Q: The target is an HK97 gp10 family phage protein from Duganella, possibly a single domain of it: MAGSFSADLTSFIRHAGGNIDKAHRMAVVLVAQGVVMGSPVDTGRFRGNWQFGKVLPQGVLPTLDTSGAAAIARIAGQTVGIKPGGEVWVVNNLPYAGKLEYGYSQQAPSGMVRVTLANLPAALENYVRGLQ
The starting binder is a 70-residue minibinder: DEFEIEIVDDDGGVYAIRWVFPEIPRTKAELLEERRRAKRAARRGEGEERTAASIYVAILDLILDFLDNN

Co-folded model of the target and the binder:
């Protein structure tokens, strides 16, 4: 009885902590997905240059990513094990990133960052609905 | 130790989302209280502040859903 209660409490504490970390990571991954997939595509240079870091990433990547799959997978891998209690960054360091956010390309007339953040509550809610 | 989202545009060509994820209460009762506070902020805020609060509510809802399904 006491051992069973103690084991149940320990499992609950681990689940609560793990669930907070999981929710945090999912939100960051959904942000990455939104900005990558919302980015205009020509060569895939801009779309492929979204980066994640616990310290603001510097520089640009030499990659081209027309589908966005490699960029999203890279960021998803980088978010494994992130913890609350600090800051994280999602960045595009290409010099024309601001122009693209404010509609320079017809592919993203409202940009990708503002749209992603505005849609994020709905994206999280849809994820919750899919967890049956 | 507040949930924050800030869009940073540096004239040097950086366009970034700075995301601050605070220490989150671990009990359901504390999570529900934090959610109530975040909902009030979402109703009373404007612009980016309102957007950040709305995102925080959605994250807290996801955490609560995980707890209810485990």
């Amino acid at each position: 009885m006491a051992g069973s209660f103690s084991a149940d409490l320990t499992s609950f504490i681990r689940h609560a902590g793990g669930n907070i970390d999981k929710a945090h990571r999912m939100a960051v991954v959904l942000v990455a997905q939104g900005v990558v997939m919302g980015s205009p595509v020509d060569t895939g240079r801009f779309r492929g240059n979204w980066q994640f870091g616990k310290v603001l990433p510097q520089g640009v990547l030499p990659t081209l990513d027309t589908s966005g799959a490699a960029a999203i997978a890279r960021i998803a891998g980088q978010t494994v094990g992130i913890k609350p209690g600090g800051e994280v960054w999602v960045v595009n360091n290409l010099p024309y990133a601001g122009k693209l956010e404010y509609g320079y390309s017809q592919q993203a007339p409202s940009g990708m960052v503002r749209v992603t953040l505005a849609n994020l509550p709905a994206a999280l809610e849809n994820y919750v609905r899919g967890l049956q | 130790d507040e949930f924050e989202i800030e869009i940073v545009d540096d004239d040097g060509g950086v366009y970034a989302i700075r995301w601050v994820f605070p220490e989150i209460p671990r009990t359901k009762a504390e999570l529900l209280e934090e959610r109530r506070r975040a909902k009030r902020a979402a109703r009373r805020g404007e612009g980016e502040e309102r957007t950040a609060a709305s995102i925080y509510v959605a994250i807290l809802d996801l955490i609560l859903d995980f707890l209810d399904n485990n």
Which part of the target does it sit on?

A: A mostly greasy surface built from several pieces. Target helices supply I20, A23, A27, V28, V113, L117, L120, P121, L124 and V128, among others. A target strand, V88 to V91, runs through the site, and a loop adds P84, G85, G86 and the charged E87. The binder answers with two strands and its second helix. On strand 2, A16, I17, R18, W19 and V20 line up along the target, with backbone hydrogen bonds from I17 to V90 and from W19 to V88. On helix 2, I55, A58, I59, L62, I63 and F66 cover the target's helices. All of this is modelled: the structures, and every effect on binding discussed here, come from computation, not experiment.

Q: Start on helix 2. S54 sits at the edge of the contact and only grazes the target's P121. Does S54E do anything to binding at all?

A: Not really; it's predicted to be neutral. E54 grazes P121 just as the serine does. The site probably asks little of this position, since the contact is so slight either way. The parent stays as it is.

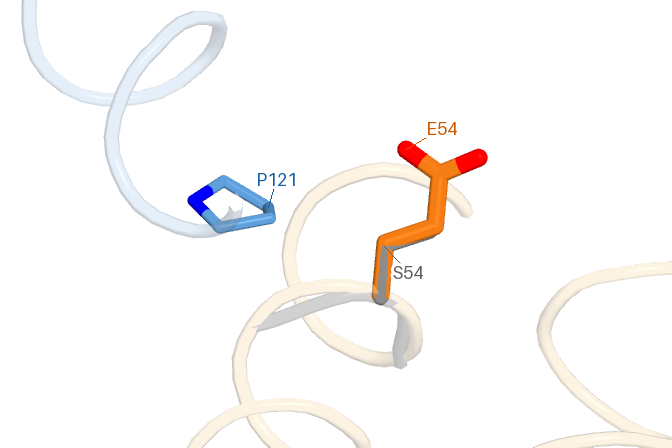
Close-up of S54E on the binder, with the target's P121. Here and below, any dashes link polar atoms that lie close in one sampled model; the text goes by what most predictions agree on, which may be fewer bonds.

Q: Next, a triple variant, P22V+I59T+D65V. P22 is in a loop and lightly touches the target's P84 and G85. I59, on helix 2, rests against A27, and D65, further along that helix, lies against V128. Is the set expected to be affinity-enhancing or affinity-reducing?

A: Expected to be reducing. V22 keeps the same light touches, while T59 has only loose contact with A23, A27 and L124. V65 still meets V128 and adds Q132. Trading greasy isoleucine for more polar threonine may contribute, but three substitutions arrive together, so the loss can't be pinned on one. The parent is unchanged.

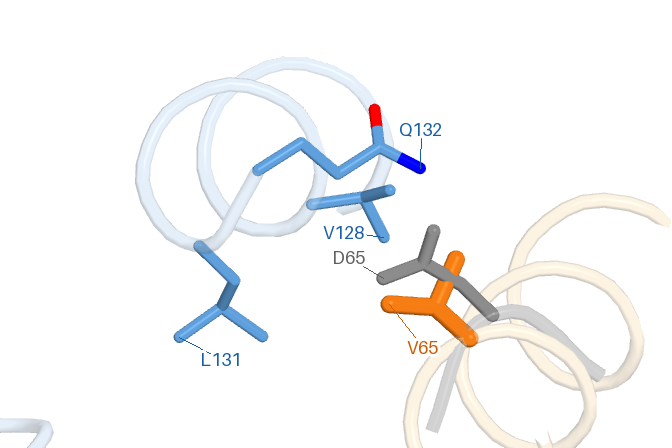
Close-up of D65V, one of three substitutions in this variant, with the target's V128, L131 and Q132.

Q: On strand 2, I17 makes a backbone hydrogen bond with the target's V90, and its side chain rests on V113. How's binding affected by I17Y?

A: Negatively, and by a large margin in the prediction. Yet Y17 keeps the bond to V90, touches V31, V35, V90, V113 and L117, and its side chain hydrogen-bonds to the backbone of V113. The contacts don't explain the loss. One possibility is that the larger ring fits only at a cost the contact list doesn't show. The parent keeps I17.

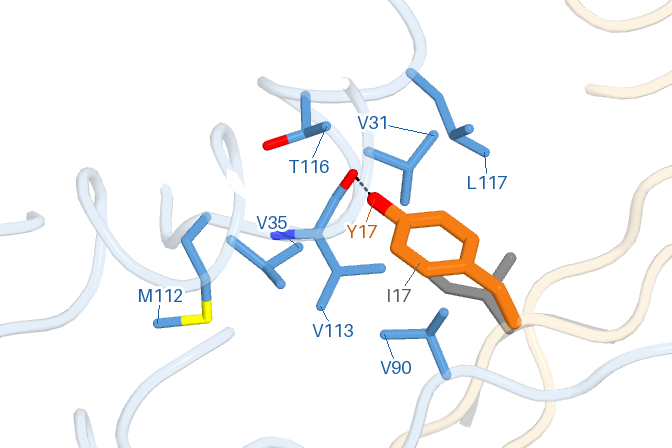
Close-up of I17Y, with the target's V31, V35, V90, M112, V113, T116 and L117.

Q: Now V14I+R18Q. V14, in the loop before strand 2, lightly touches the target's V91, N92 and N93. R18, on the strand, forms a salt bridge with E87 and lies against W89. What's the likely effect?

A: Likely a loss in binding. I14 adds only a light touch on L56. Q18 still rests on W89 and hydrogen-bonds to E87, but it carries no charge, so the salt bridge is gone. That is a plausible reason for the drop, though the pair doesn't separate the two substitutions. The parent carries on unaltered.

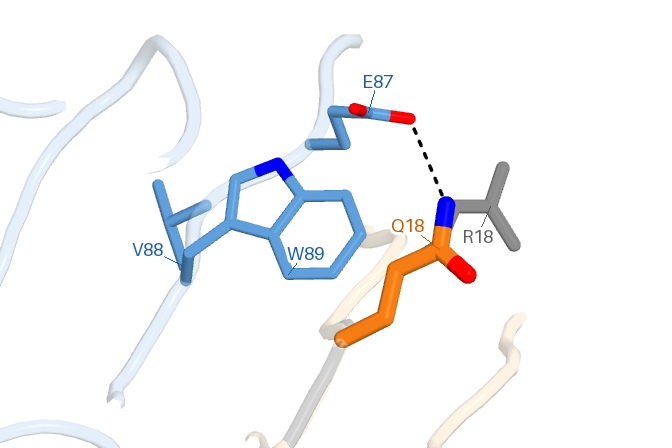
Close-up of R18Q, made together with V14I, with the target's E87, V88 and W89.

Q: Back to helix 2, where the small A58 sits against the target's P121 and L124. Does A58F do anything to binding at all?

A: Yes, it weakens it, and the predicted drop is large. F58 touches L124 and E125 but no longer P121. Its neighbours suffer too: I59 loses A27, I63 loses A23 and F66 loses L131. The likely reason is size, with a bulky ring where alanine fits disturbing the helix's contacts on either side. A58 remains in the parent.

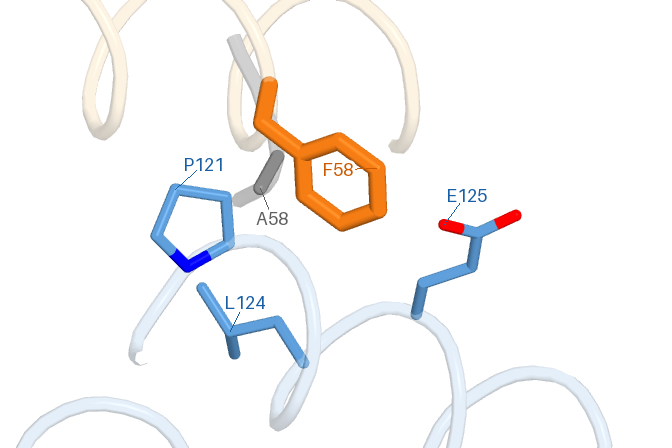
Close-up of A58F, with the target's P121, L124 and E125.

Q: F66, near the end of the same helix, lies against the target's N19 and L131. Is F66Y expected to be affinity-enhancing or affinity-reducing?

A: Expected to be neither. Y66 keeps N19 and L131 and also reaches K22 and A23, but the extra contacts bring no predicted gain. Tyrosine is still a large aromatic, which probably explains why so little changes. The parent keeps F66.

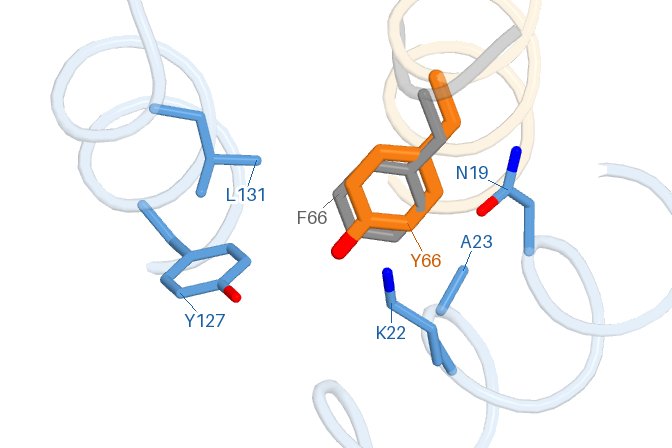
Close-up of F66Y, with the target's N19, K22, A23, Y127 and L131.

Q: D65V came up earlier in a group of three. Here it is alone, with D65 again resting on the target's V128. How's binding affected by it?

A: Positively, by the prediction. V65 holds on to V128; elsewhere, I7 picks up R114 and N70 hydrogen-bonds to N19. A greasy side chain probably suits V128 better than a charged one. It also suggests that the earlier triple lost out through P22V, I59T or the two combined. The D65V variant becomes the parent.

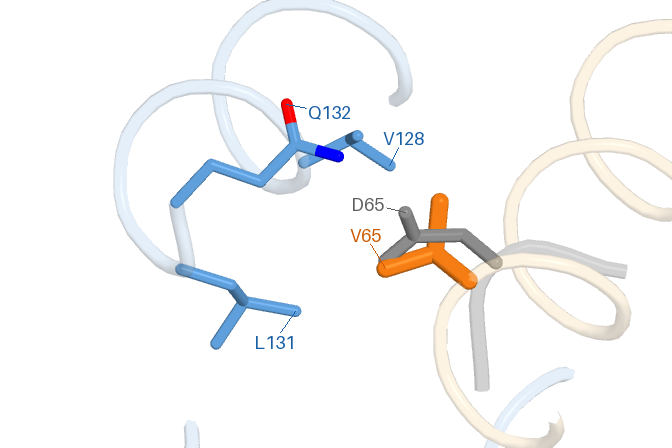
Close-up of D65V as a single substitution, with the target's V128, L131 and Q132.

Q: In that parent, F21 sits in the loop after strand 2. Its ring touches the target's I20 and H24, and its backbone hydrogen-bonds with G85. What's the likely effect of F21S?

A: Likely no real change. S21 gives up I20 and H24 for P84, while its backbone bonds with both G85 and G86. P22 also gains a backbone bond with G85, but I7 loses R114, Y15 loses Y102 and N70 loses its bond to N19. Gains and losses may roughly cancel. The parent keeps F21.

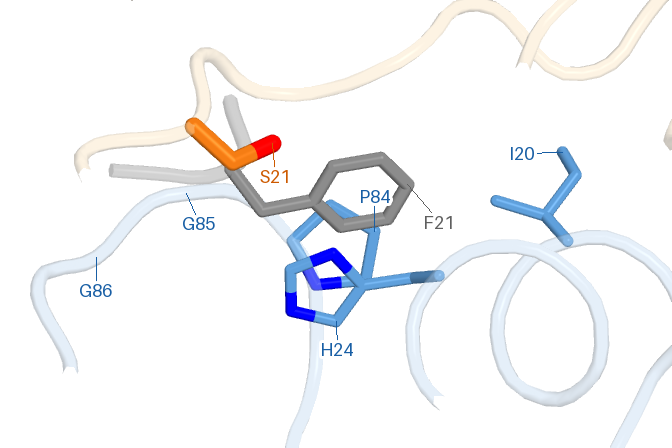
Close-up of F21S, with the target's I20, H24, P84, G85 and G86.

Q: Consider V14L+W19M. V14 only skims the target's V91, N92 and N93. W19, on strand 2, covers H24, A27, V28, V31 and V88, and its backbone bonds with V88. Does the pair do anything to binding at all?

A: Yes, it's predicted to strengthen it. L14 now rests firmly on L56 and V91. M19 keeps A27, V28, V31 and the backbone bond, but drops its side-chain contacts with H24 and V88, and A58 loses P121. The larger greasy side chain at 14 may help, but nothing here separates it from W19M. This variant is the new parent.

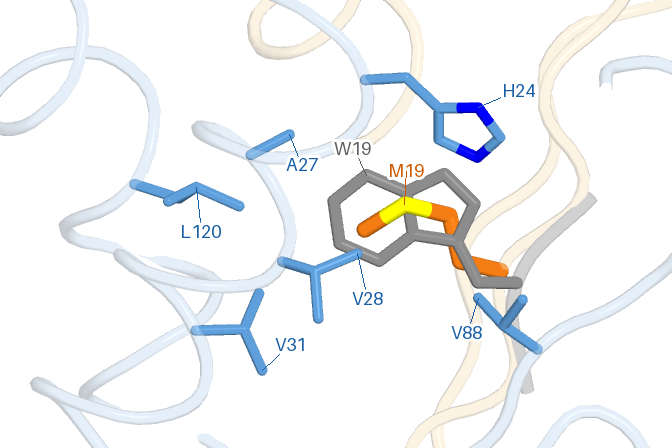
Close-up of W19M, made together with V14L, with the target's H24, A27, V28, V31, V88 and L120.

Q: F66 in this parent touches the target's N19, K22, A23 and L131. Is F66L expected to be affinity-enhancing or affinity-reducing?

A: Expected to be neither. L66 keeps only N19, and S54 loses P121 as well, so the contacts would suggest a loss that the prediction doesn't show. Leucine is still greasy, which may be enough here. The parent stands.

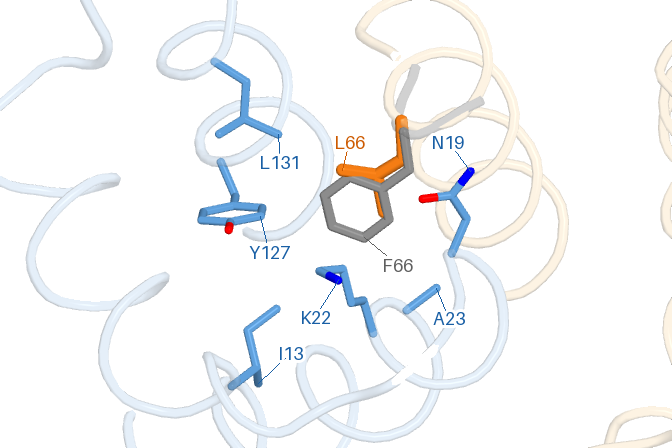
Close-up of F66L as a single substitution, with the target's I13, N19, K22, A23, Y127 and L131.

Q: What if F66L is joined by V8P? V8 is on strand 1, against the target's W89, and F66 has the contacts just described. How's binding affected by V8P+F66L?

A: Negatively, by the prediction. P8 still rests on W89, and L66 touches N19 and gains a backbone hydrogen bond to it. F66L alone is neutral in this same parent, so suspicion falls on V8P. Proline has no backbone N-H to give and tends to disrupt strands, a likely reason for the loss. Neither substitution is kept.

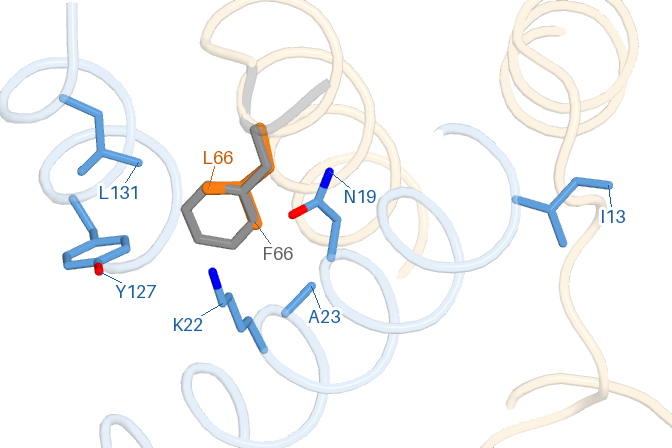
Close-up of F66L, here alongside V8P, with the target's I13, N19, K22, A23, Y127 and L131.

Q: Another triple: I5F+I7L+F21W. On strand 1, I5 rests on the target's L117, and I7 on V113, R114 and L117. F21 touches H24 and bonds through its backbone with G85. What's the likely effect?

A: Likely a loss in binding. F5 keeps L117, and L7 keeps V113 and L117 but not R114. W21 touches more than before, with H24, A27 and P84 plus backbone bonds with G85 and G86, while V20 loses E87. The contacts don't clearly explain the drop, and the three can't be told apart. The parent remains.

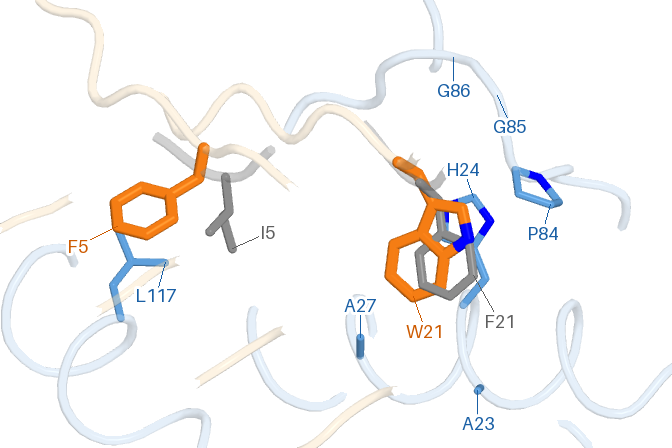
Close-up of F21W and I5F, made together with I7L, with the target's A23, H24, A27, P84, G85, G86 and L117.

Q: I55, on helix 2, lies against the target's L120 and P121. Does I55T do anything to binding at all?

A: Not really; the prediction is neutral. T55 keeps L120 and loses P121. Threonine is smaller and more polar, yet the rest of the greasy helix face probably makes up for it. I55 stays in the parent.

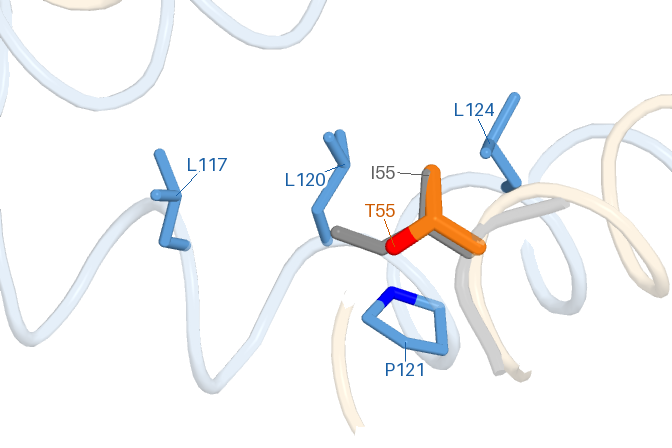
Close-up of I55T, with the target's L117, L120, P121 and L124.

Q: Now Y15P+I24L+L67N. Y15, in the loop before strand 2, touches the target's A97, G98, E101, Y102 and V113, with hydrogen bonds to N92 and Y102. I24, in the loop after the strand, rests on I20. L67, late in helix 2, only brushes N19. Is the set expected to be affinity-enhancing or affinity-reducing?

A: Expected to be enhancing. P15 keeps A97, E101 and V113 but gives up both hydrogen bonds. L24 still meets I20, and N67 now hydrogen-bonds to N19. Nearby, D9 bonds to Y102 and V20 reaches G86, while L14 loses V91. A polar side chain at 67 plausibly suits polar N19, but credit can't be divided among the three. This variant becomes the parent.

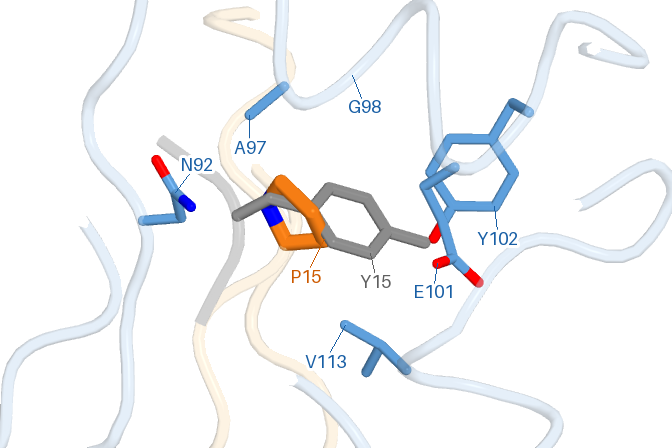
Close-up of Y15P, made together with I24L and L67N, with the target's N92, A97, G98, E101, Y102 and V113.

Q: S54 touches the target's P121 more firmly in this parent. How's binding affected by S54E now?

A: It isn't, really, according to the prediction. E54 keeps P121. Elsewhere E23 gains P84, while D9 loses its packing on Y102 and V20 loses G86. As before, position 54 probably sees too little of the target for the swap to matter. The parent is unchanged.

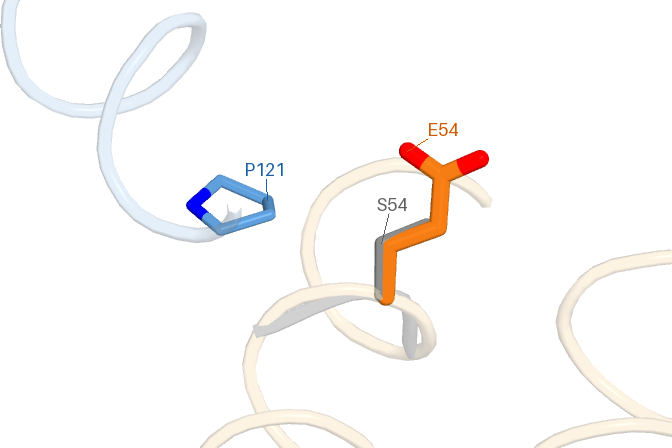
Close-up of S54E in the newer parent, with the target's P121.

Q: Take L14Q+I55M+L62F. L14 touches the target's N93. I55 rests on L120 and P121, and L62, also on helix 2, on A23, M26, Y127 and V128. What's the likely effect?

A: Likely a loss in binding, and a large one. Yet Q14 touches N92, N93 and A97 and hydrogen-bonds to the backbone of L94, M55 adds L124, and F62 adds I13 and K22. Against that, I59 loses A27, D9 loses its packing on Y102 and V20 loses G86. Those losses seem too small to explain the drop, and no single substitution can be blamed. The parent holds.

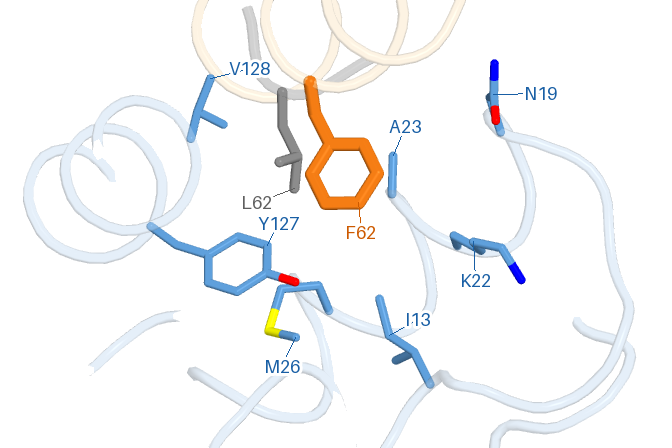
Close-up of L62F, made together with L14Q and I55M, with the target's I13, N19, K22, A23, M26, Y127 and V128.

Q: And P15G+E23D? P15 touches the target's A97, E101 and V113, and E23, in the loop after strand 2, just reaches P84. Does the pair do anything to binding at all?

A: Not really; it's predicted to be neutral. G15 has no side chain to offer and makes no lasting contact, while D23 settles on P84. D9 loses Y102 and I7 loses R114, but L14 gains W50, E101 and V113, which may compensate. The parent keeps P15 and E23.

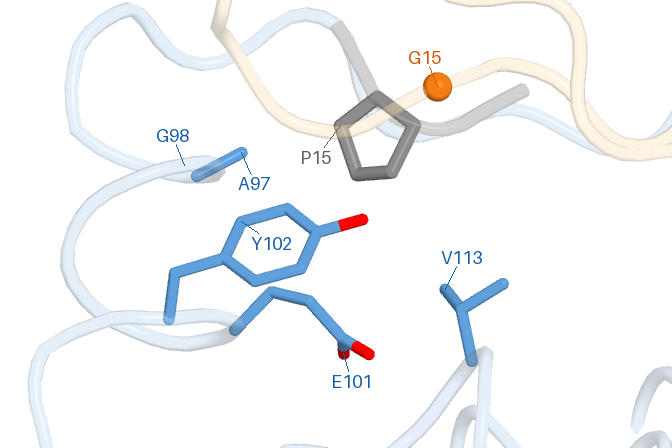
Close-up of P15G, made together with E23D, with the target's A97, G98, E101, Y102 and V113.

Q: So which design comes out best overall?

A: The parent that took on Y15P+I24L+L67N. With D65V, V14L and W19M already in place, it differs from the start at six positions, and its predicted binding is far better: DEFEIEIVDDDGGLPAIRMVFPELPRTKAELLEERRRAKRAARRGEGEERTAASIYVAILDLILVFNDNN

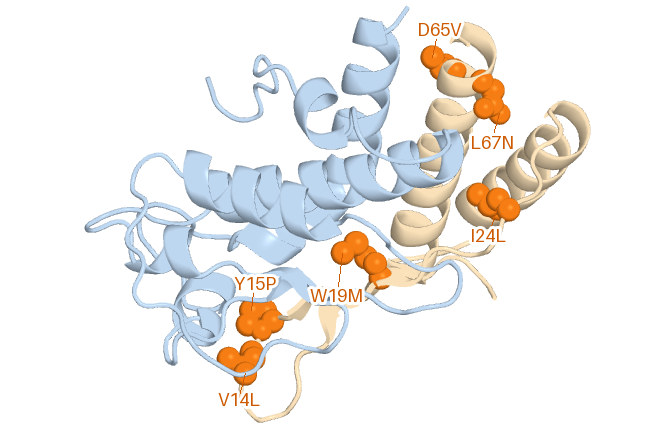
The whole complex, with the target in pale blue, the binder in pale orange and the side chains that differ from the start as orange spheres.

Q: What does this target want from a binder, then?

A: The predictions favor a strand laid along V88 to V90 and a greasy helix across the target's own helices.

On the strand, I17 and position 19 hold the backbone bonds. Position 17 favors isoleucine over tyrosine, even though tyrosine makes more contacts. Methionine is acceptable at 19, though it was only tried with V14L. Arginine at 18 suits the negative E87; losing its charge coincides with a predicted loss, but V14I was changed too. V8 is best left alone, since proline there is the likely culprit in a weaker pair.

On the helix, position 58 wants something small like alanine, and position 65 something greasy like valine, not a negative charge. I59 and L62 cover A27 and the A23, M26, Y127 and V128 patch; changes at both appear only in weaker groups, so keeping them greasy is the cautious choice. Asparagine at 67 can bond to N19, though its own value is untested.

Other places are forgiving. Position 54 takes serine or glutamate, 66 takes phenylalanine, tyrosine or leucine, and threonine at 55 or serine at 21 changes little. Leucine at 14 and proline at 15 belong to improved groups, but their separate shares are unknown.

What to avoid is bulk where the fit is already close, proline within the strands, and the assumption that more contacts mean tighter binding. I17Y gains contacts and is still predicted to be much worse.